User: An arginine stands out on one of the helices of this target, the peptidase M17 leucyl aminopeptidase N-terminal domain-containing protein from Ferruginibacter. I have an 84-residue minibinder for that site.

The target sequence is MVNTSFINPLHISVLVKGPGAVETDLVIAGFFEYEPGEAELIEGAKQLNDGLQSLVMKFRTDGSFSGKTGKTFLFKTPENTIPAKNVMLIGLGEKQYFTLDKMKTVGCMALRKAIASSFYNIAFAPEVSDEGVLIFTASEVAAAFTEGAMNEYKAMLLKNNDMVKIDSFQILAGAAHEADAIAGINIALSKYQAQN

The starting binder is SEDMTKKEIIEEIDDLQDEIYDLMLSYKISPEDRREAEELMNEYYEVLMKHDDEEKRKKELMEVVEKMKKLLERIKREVRRQRQ

The predicted pose of the binder on its target:
Amino acid sequence: MVNTSFINPLHISVLVKGPGAVETDLVIAGFFEYEPGEAELIEGAKQLNDGLQSLVMKFRTDGSFSGKTGKTFLFKTPENTIPAKNVMLIGLGEKQYFTLDKMKTVGCMALRKAIASSFYNIAFAPEVSDEGVLIFTASEVAAAFTEGAMNEYKAMLLKNNDMVKIDSFQILAGAAHEADAIAGINIALSKYQAQN
Amino acid sequence: SEDMTKKEIIEEIDDLQDEIYDLMLSYKISPEDRREAEELMNEYYEVLMKHDDEEKRKKELMEVVEKMKKLLERIKREVRRQRQ
Repeated sequence: MVNTSFINPLHISVLVKGPGAVETDLVIAGFFEYEPGEAELIEGAKQLNDGLQSLVMKFRTDGSFSGKTGKTFLFKTPENTIPAKNVMLIGLGEKQYFTLDKMKTVGCMALRKAIASSFYNIAFAPEVSDEGVLIFTASEVAAAFTEGAMNEYKAMLLKNNDMVKIDSFQILAGAAHEADAIAGINIALSKYQAQN
Repeated sequence: SEDMTKKEIIEEIDDLQDEIYDLMLSYKISPEDRREAEELMNEYYEVLMKHDDEEKRKKELMEVVEKMKKLLERIKREVRRQRQ
């Protein structure tokens, strides 16, 4: 459960729903750089790709989306596919070199690009169930990207930019990972409050 | 640039978009220029979705590059004006 007693300018919550099923203006999903012969997509990543009729894999395999850390690929959702109006793919980099610091960069860049593109209600699916990230807990991953997003939001507010407005920032989690996502958000909130 | 591969053209578009959006986040950019940035990304996405032959696709991607370069230069001029 996200602790609602915290006061911060970025409203973050957890939603138990997959990225292919959430109704939102923008859904953001992370993907490692594509490697031929990689395991099939699972869980939320599979749900999103299946709902988009394999469009995610098309962009990953044809080179349109590189998957390099923090790089984004934003497109309008094709009609009659998924409920989200827009999709942003964000790169997690090479699986073998993944780190929590890179995940913090991912959170930063996801929020930055969403604001630059004038999205106010966004949902982020940090699907990291690959062997390359099994050495990090789900809560550590959630904490890292949340910290990156919160720090970027603060930096942008200090610039007094009229584009800086996020009405909701939802972390998508499967039911089995909800508690870990909440724990990660709370870790990030504690760090944010200590620095502010 | 006319002998660029599809991959190289996509990389250039990514770089141009990054620079345009960085300026849009750091400075107040007109609604018209922000709208054009969004429209160019939609155009880019539509070109990638087409099932045209590869040479026609590359030509259309290069047209997006040129439009993005023009937008970027216009934004840079406005940014320089704001800094004076």

How do they fit together?

Model: The structures here are models, so every effect on binding is computed rather than measured. That arginine is the target's Arg112, in a helical stretch with Lys113, Ile115 and Ala116. The binder's first helix lies along it, using Asp18, Tyr21, Asp22 and Leu25. Its second helix brings Tyr44, Tyr45, Leu48 and Met49 against a greasy patch formed by the target's Leu55, Phe59, Phe73 and Phe75.

User: What happens if the binder's aspartate 22 goes to glutamine?

Model: Predicted affinity is far lower. Asp22, on the first helix, forms a salt bridge with the target's Arg112, whereas the mutant has no reliable bound arrangement. Glutamine can form hydrogen bonds but carries no charge, which suggests that the charge pairing matters.

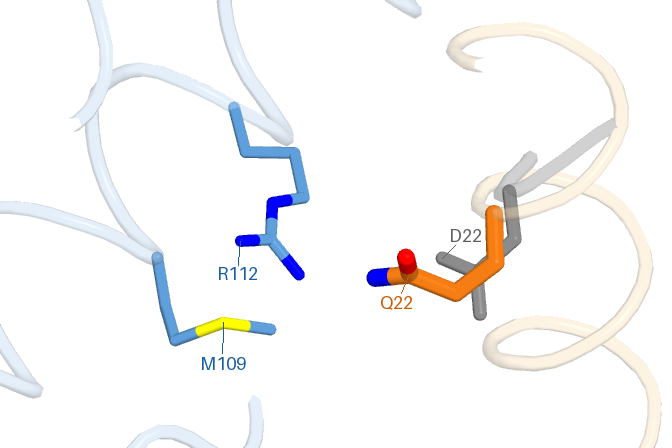
Aspartate 22 to glutamine near the target's Met109 and Arg112, with the old side chain gray, the new one orange and target residues blue. The close-ups each come from a single predicted structure, whose polar contacts are dashed; only those that persist from model to model count as bonds in the text.

User: And tyrosine 21 to lysine, next door?

Model: This mutant ranks far worse than the starting design. Tyr21 rests against the target's Ala116, and with lysine the model cannot place the binder with confidence. A broad ring gives way to a flexible, positive chain near the target's Lys113, so lost packing and charge repulsion are both plausible causes.

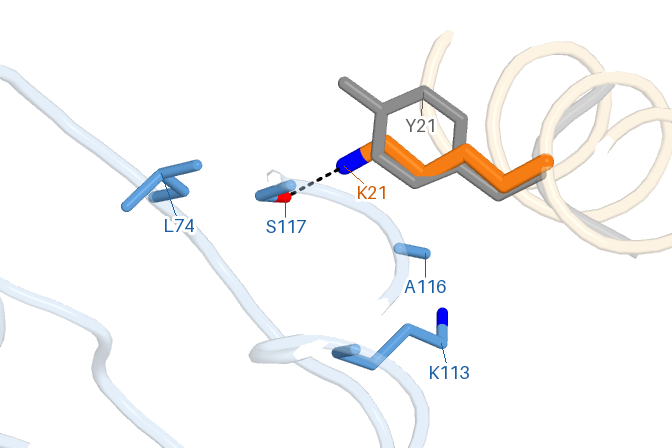
Tyrosine 21 to lysine, with the target's Leu74, Lys113, Ala116 and Ser117.

User: What about aspartate 15 to asparagine, earlier in that helix?

Model: Predicted affinity is essentially unchanged, and the starting design remains the running best. Either side chain only grazes the target's Lys71. A charge this peripheral apparently contributes little.

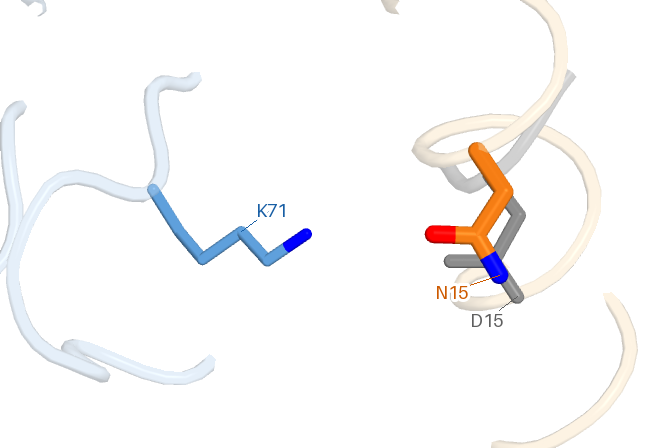
Aspartate 15 to asparagine beside the target's Lys71.

User: Suppose we combine isoleucine 10 to methionine, tyrosine 21 to methionine and methionine 49 to glutamine.

Model: The combination is expected to reduce affinity. On the first helix, Met10 keeps isoleucine's contact with the target's Ser64 and adds Gly63, while Met21 keeps Ala116 and adds Lys113. On the second, Gln49 still meets Phe59 but loses Leu55. The binder's Tyr44 also leaves Phe73, and its Leu48 loses a backbone hydrogen bond to Lys58. A polar amide may suit the greasy patch poorly, but the three mutations cannot be judged separately.

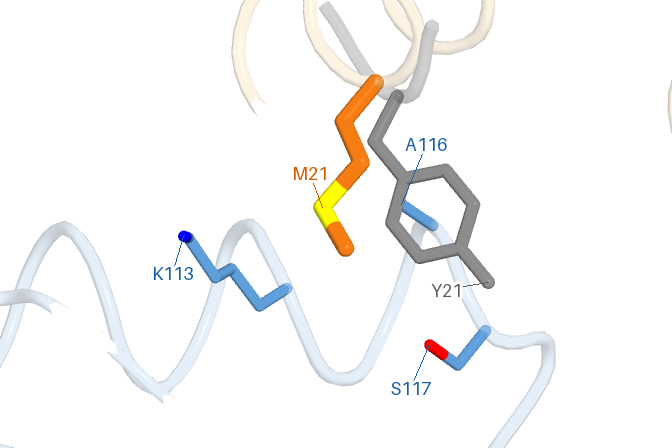
Tyrosine 21 to methionine, with the target's Lys113, Ala116 and Ser117.

User: How does methionine 24 to phenylalanine do?

Model: It ranks better and becomes the running best. Both residues, on the first helix, only brush the target's Ala116 and Met163, so the contacts do not explain the gain. The stiffer ring might fill space at the rim or steady the binder itself.

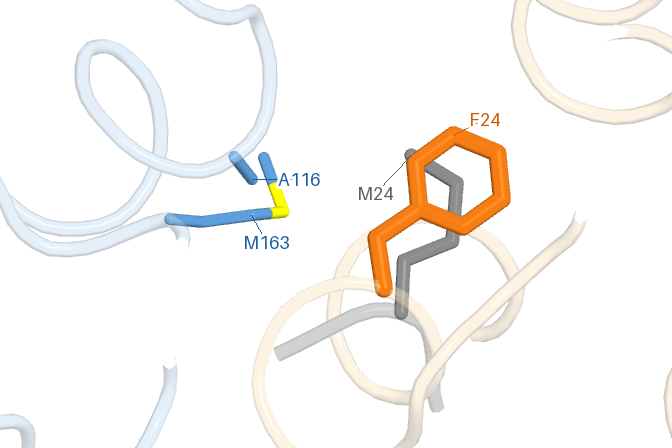
Methionine 24 to phenylalanine near the target's Ala116 and Met163.

User: With Phe24 in place, what about glutamate 11 to glutamine, leucine 25 to histidine and tyrosine 45 to glutamate?

Model: Together they are predicted to diminish binding sharply. In the running best, the binder's Glu11 pairs with the target's Lys68, Leu25 nestles among Arg112, Ile115, Ala116 and Met156, and Tyr45 lies on Phe59 and Phe75. The mutant yields no trustworthy complex. It removes a charge pair and makes both helices more polar where they meet hydrophobic surface, and any of these changes could be responsible.

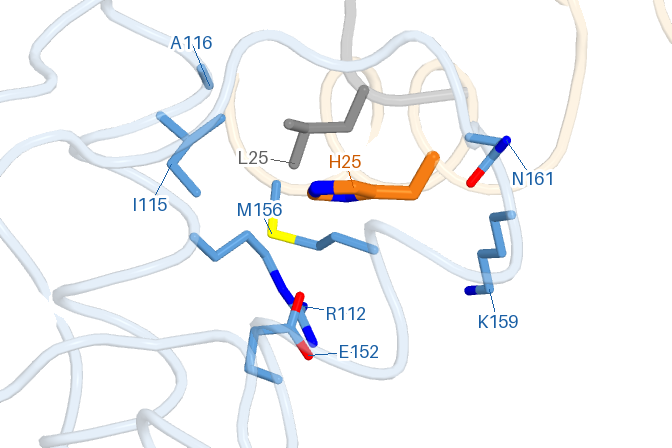
Leucine 25 to histidine among target residues including Arg112, Ile115, Ala116 and Met156.

User: And leucine 25 to glutamate, serine 26 to aspartate and tyrosine 45 to tryptophan?

Model: Predicted affinity falls far below that of the running best. No dependable docking emerges, so only the old contacts offer clues. Ser26, on the first helix, hardly reaches the target's Lys159. Glu25 would bring a charge against Ile115 and Met156, despite the nearby Arg112, and Trp45 might crowd Phe59 and Phe75. The individual effects remain unresolved.

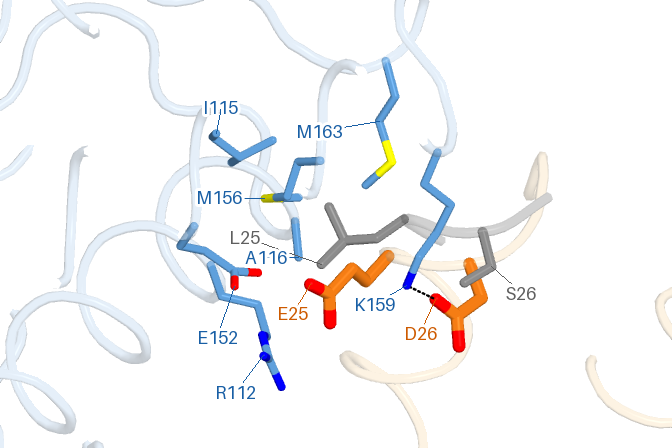
Leucine 25 to glutamate and serine 26 to aspartate, with target residues including Arg112, Ile115, Met156 and Lys159.

User: What comes of tyrosine 21 to tryptophan, aspartate 22 to tryptophan and methionine 41 to histidine?

Model: The mutant ranks far worse. Beforehand, the binder's Tyr21 covers the target's Ala116 and Ser117, Asp22 pairs with Arg112, and Met41, on the second helix, leans on Leu74. Afterward, the binder's position is uncertain. Losing the acid fits the result with glutamine 22, although two bulky neighboring rings or the histidine could also contribute.

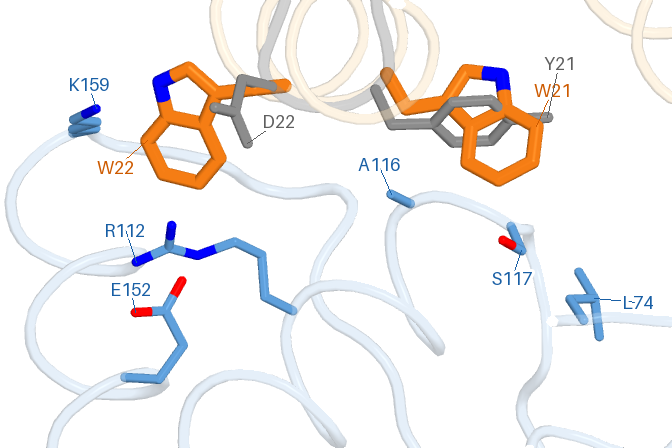
Tyrosine 21 to tryptophan and aspartate 22 to tryptophan, with target residues including Arg112, Ala116 and Ser117.

User: What does leucine 25 to tyrosine do alone?

Model: It ranks about level with the running best and is not carried forward. Tyr25 retains the target's Arg112, Ile115 and Met156, gives up Ala116, and reaches Glu152 with a hydrogen bond. Elsewhere, the binder's Asp14 gains a salt bridge to Lys71, while its Glu11 loses the one to Lys68 and its Lys6 loses a hydrogen bond to the Asp62 backbone. The gains and losses seem to cancel.

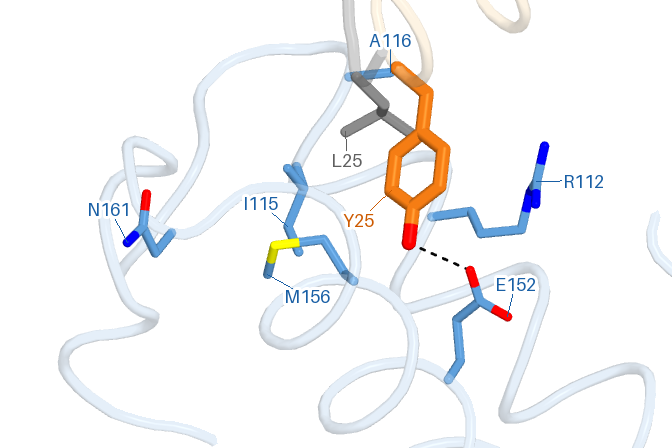
Leucine 25 to tyrosine, with target residues including Arg112, Ile115, Glu152 and Met156.

User: And leucine 25 to methionine?

Model: That is expected to reduce affinity greatly. Met25 touches the target's Ile115, Ala116, Met156 and Met163, but no longer Arg112. The binder's Asp22 also loses its salt bridge to Arg112, and Lys6 its bond to Asp62, despite a new pairing of the binder's Lys28 with the target's Asp162. Leucine and tyrosine both lie against the arginine, so they may help hold it where Asp22 can reach it. Hydrophobicity alone seems insufficient.

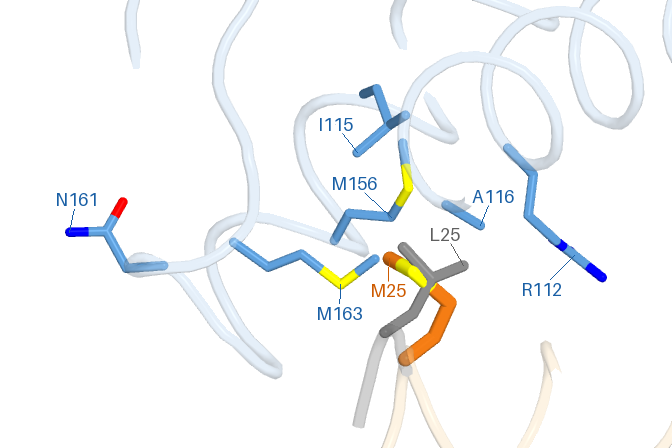
Leucine 25 to methionine, with target residues including Arg112, Ile115, Met156 and Met163.

User: On the second helix, what about tyrosine 45 to phenylalanine?

Model: Predicted affinity is higher, making this the running best. The ring stays against the target's Phe59 and Phe75, and the gain comes even though the binder's Lys6 and Glu11 lose their links to Asp62 and Lys68. Only a hydroxyl is removed, so a likely reason is that this greasy patch prefers a wholly nonpolar ring.

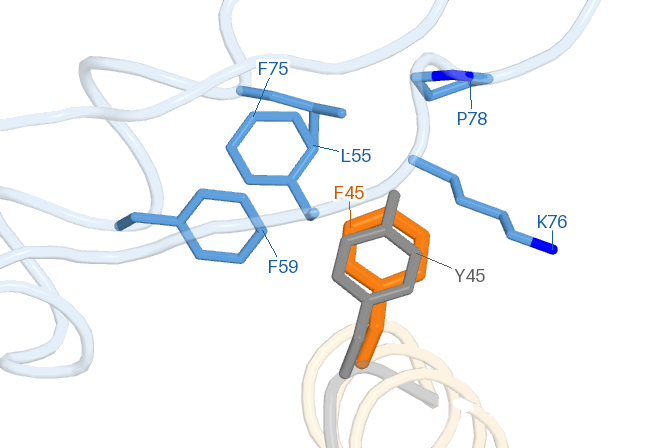
Tyrosine 45 to phenylalanine, with the target's Leu55, Phe59, Phe75, Lys76 and Pro78.

User: Keeping Phe24 and Phe45, how does methionine 41 to histidine fare?

Model: It ranks worse. Like methionine, His41 sits against the target's Leu74, and it adds a hydrogen bond to that residue's backbone. The bond may not repay the cost of taking a polar ring out of water, while methionine offers a pliable, nonpolar fit.

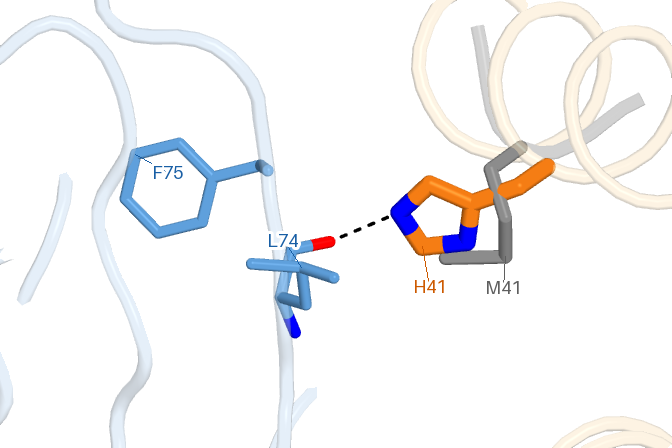
Methionine 41 to histidine beside the target's Leu74 and Phe75.

User: What about aspartate 18 to arginine, aspartate 22 to asparagine and leucine 25 to tyrosine?

Model: A steep drop in affinity is predicted. In the running best, the binder's Asp18 pairs with the target's Lys71 and Asp22 with Arg112, while Leu25 contacts Arg112, Ile115 and Ala116 and makes a backbone hydrogen bond to Asn161. The mutant has no convincing bound model. Tyr25 alone is neutral in the earlier design, so suspicion falls on removing both acids and pointing an arginine at a positive surface.

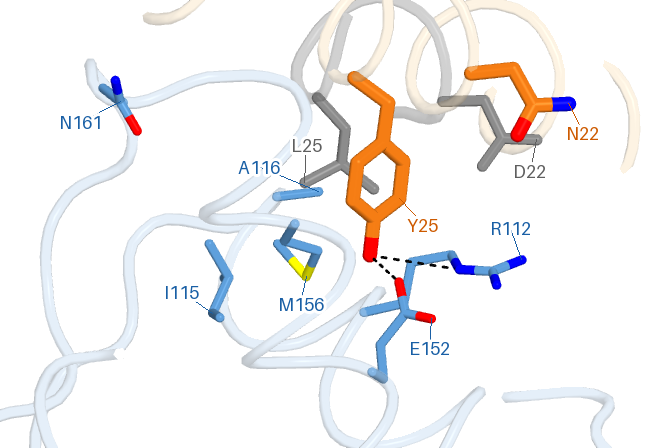
Leucine 25 to tyrosine and aspartate 22 to asparagine, with target residues including Arg112, Ile115 and Ala116.

User: And tyrosine 44 to lysine, methionine 49 to alanine and lysine 50 to tyrosine, all on the second helix?

Model: This set is predicted to boost binding, and all three mutations join the running best. Lys44 lies against the target's Phe73 as tyrosine does. Ala49 keeps Phe59 but releases Leu55, and Tyr50 skims Leu55 and Pro78, where lysine has no lasting contact. The binder's Phe45 now also reaches Leu55, Phe73 and Pro78, although Leu48 loses its backbone hydrogen bond to Lys58. Trimming the neighboring side chains may let Phe45 settle deeper, but no single mutation can take the credit.

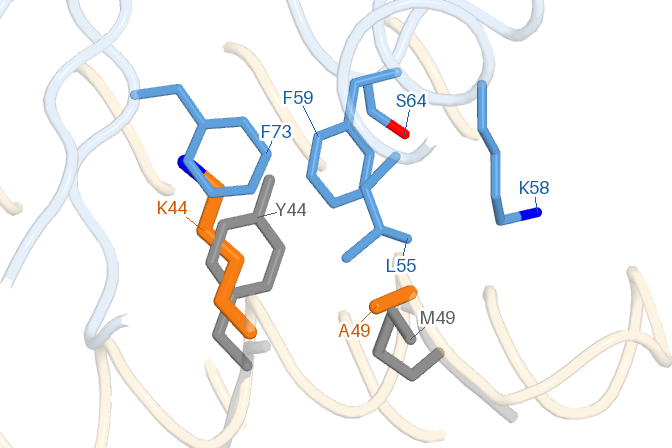
Methionine 49 to alanine and tyrosine 44 to lysine, with the target's Leu55, Lys58, Phe59, Ser64 and Phe73.

User: What does aspartate 22 to glutamate do?

Model: Predicted affinity holds about steady, so the running best keeps aspartate. Glu22 preserves the salt bridge to the target's Arg112, and the binder's Ala49 picks up Leu55. Given the result with the similarly sized glutamine, charge appears to matter more than length here.

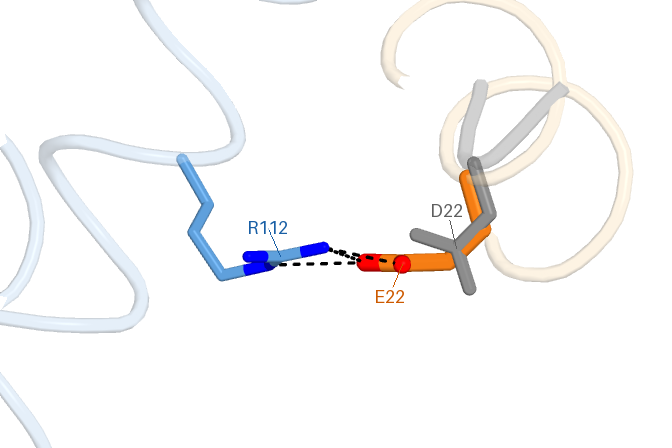
Aspartate 22 to glutamate beside the target's Arg112.

User: Which design comes out best overall?

Model: The one carrying Phe24, Lys44, Phe45, Ala49 and Tyr50. It ranks far better than the start, and its interface is modeled with confidence.

Its sequence is SEDMTKKEIIEEIDDLQDEIYDLFLSYKISPEDRREAEELMNEKFEVLAYHDDEEKRKKELMEVVEKMKKLLERIKREVRRQRQ

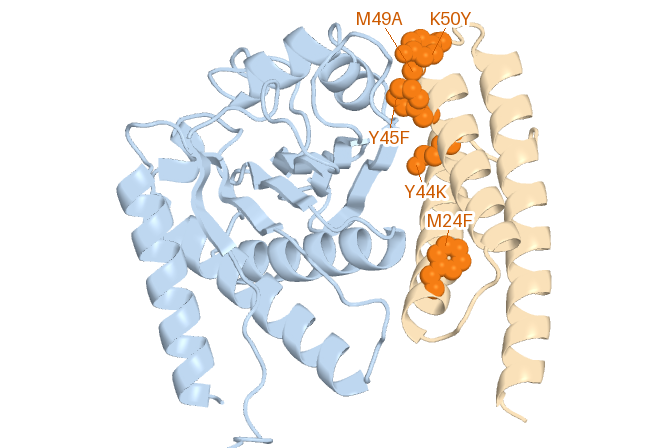
The whole final complex, with the target pale blue, the binder pale orange and side chains that differ from the start as orange spheres.

User: So what does this target want from a binder?

Model: On the first helix, the predictions favor acids facing the target's positive residues: aspartate or glutamate at 22 for Arg112 and, less directly tested, Asp18 for Lys71 and Lys113. They favor Tyr21 over the target's Ala116, phenylalanine at 24, and leucine or tyrosine at 25 against Arg112, Ile115 and Met156.

On the second helix, they favor nonpolar packing, with Met41 on the target's Leu74, and Phe45 and Leu48 on the patch around Phe59 and Phe73. Lys44, Ala49 and Tyr50 are supported as a group.

They argue against an uncharged residue at 22, lysine at 21, methionine at 25 and histidine at 41. Extra polar contacts do not reliably raise predicted affinity, especially when the pairing with Arg112 or a nonpolar fit is given up.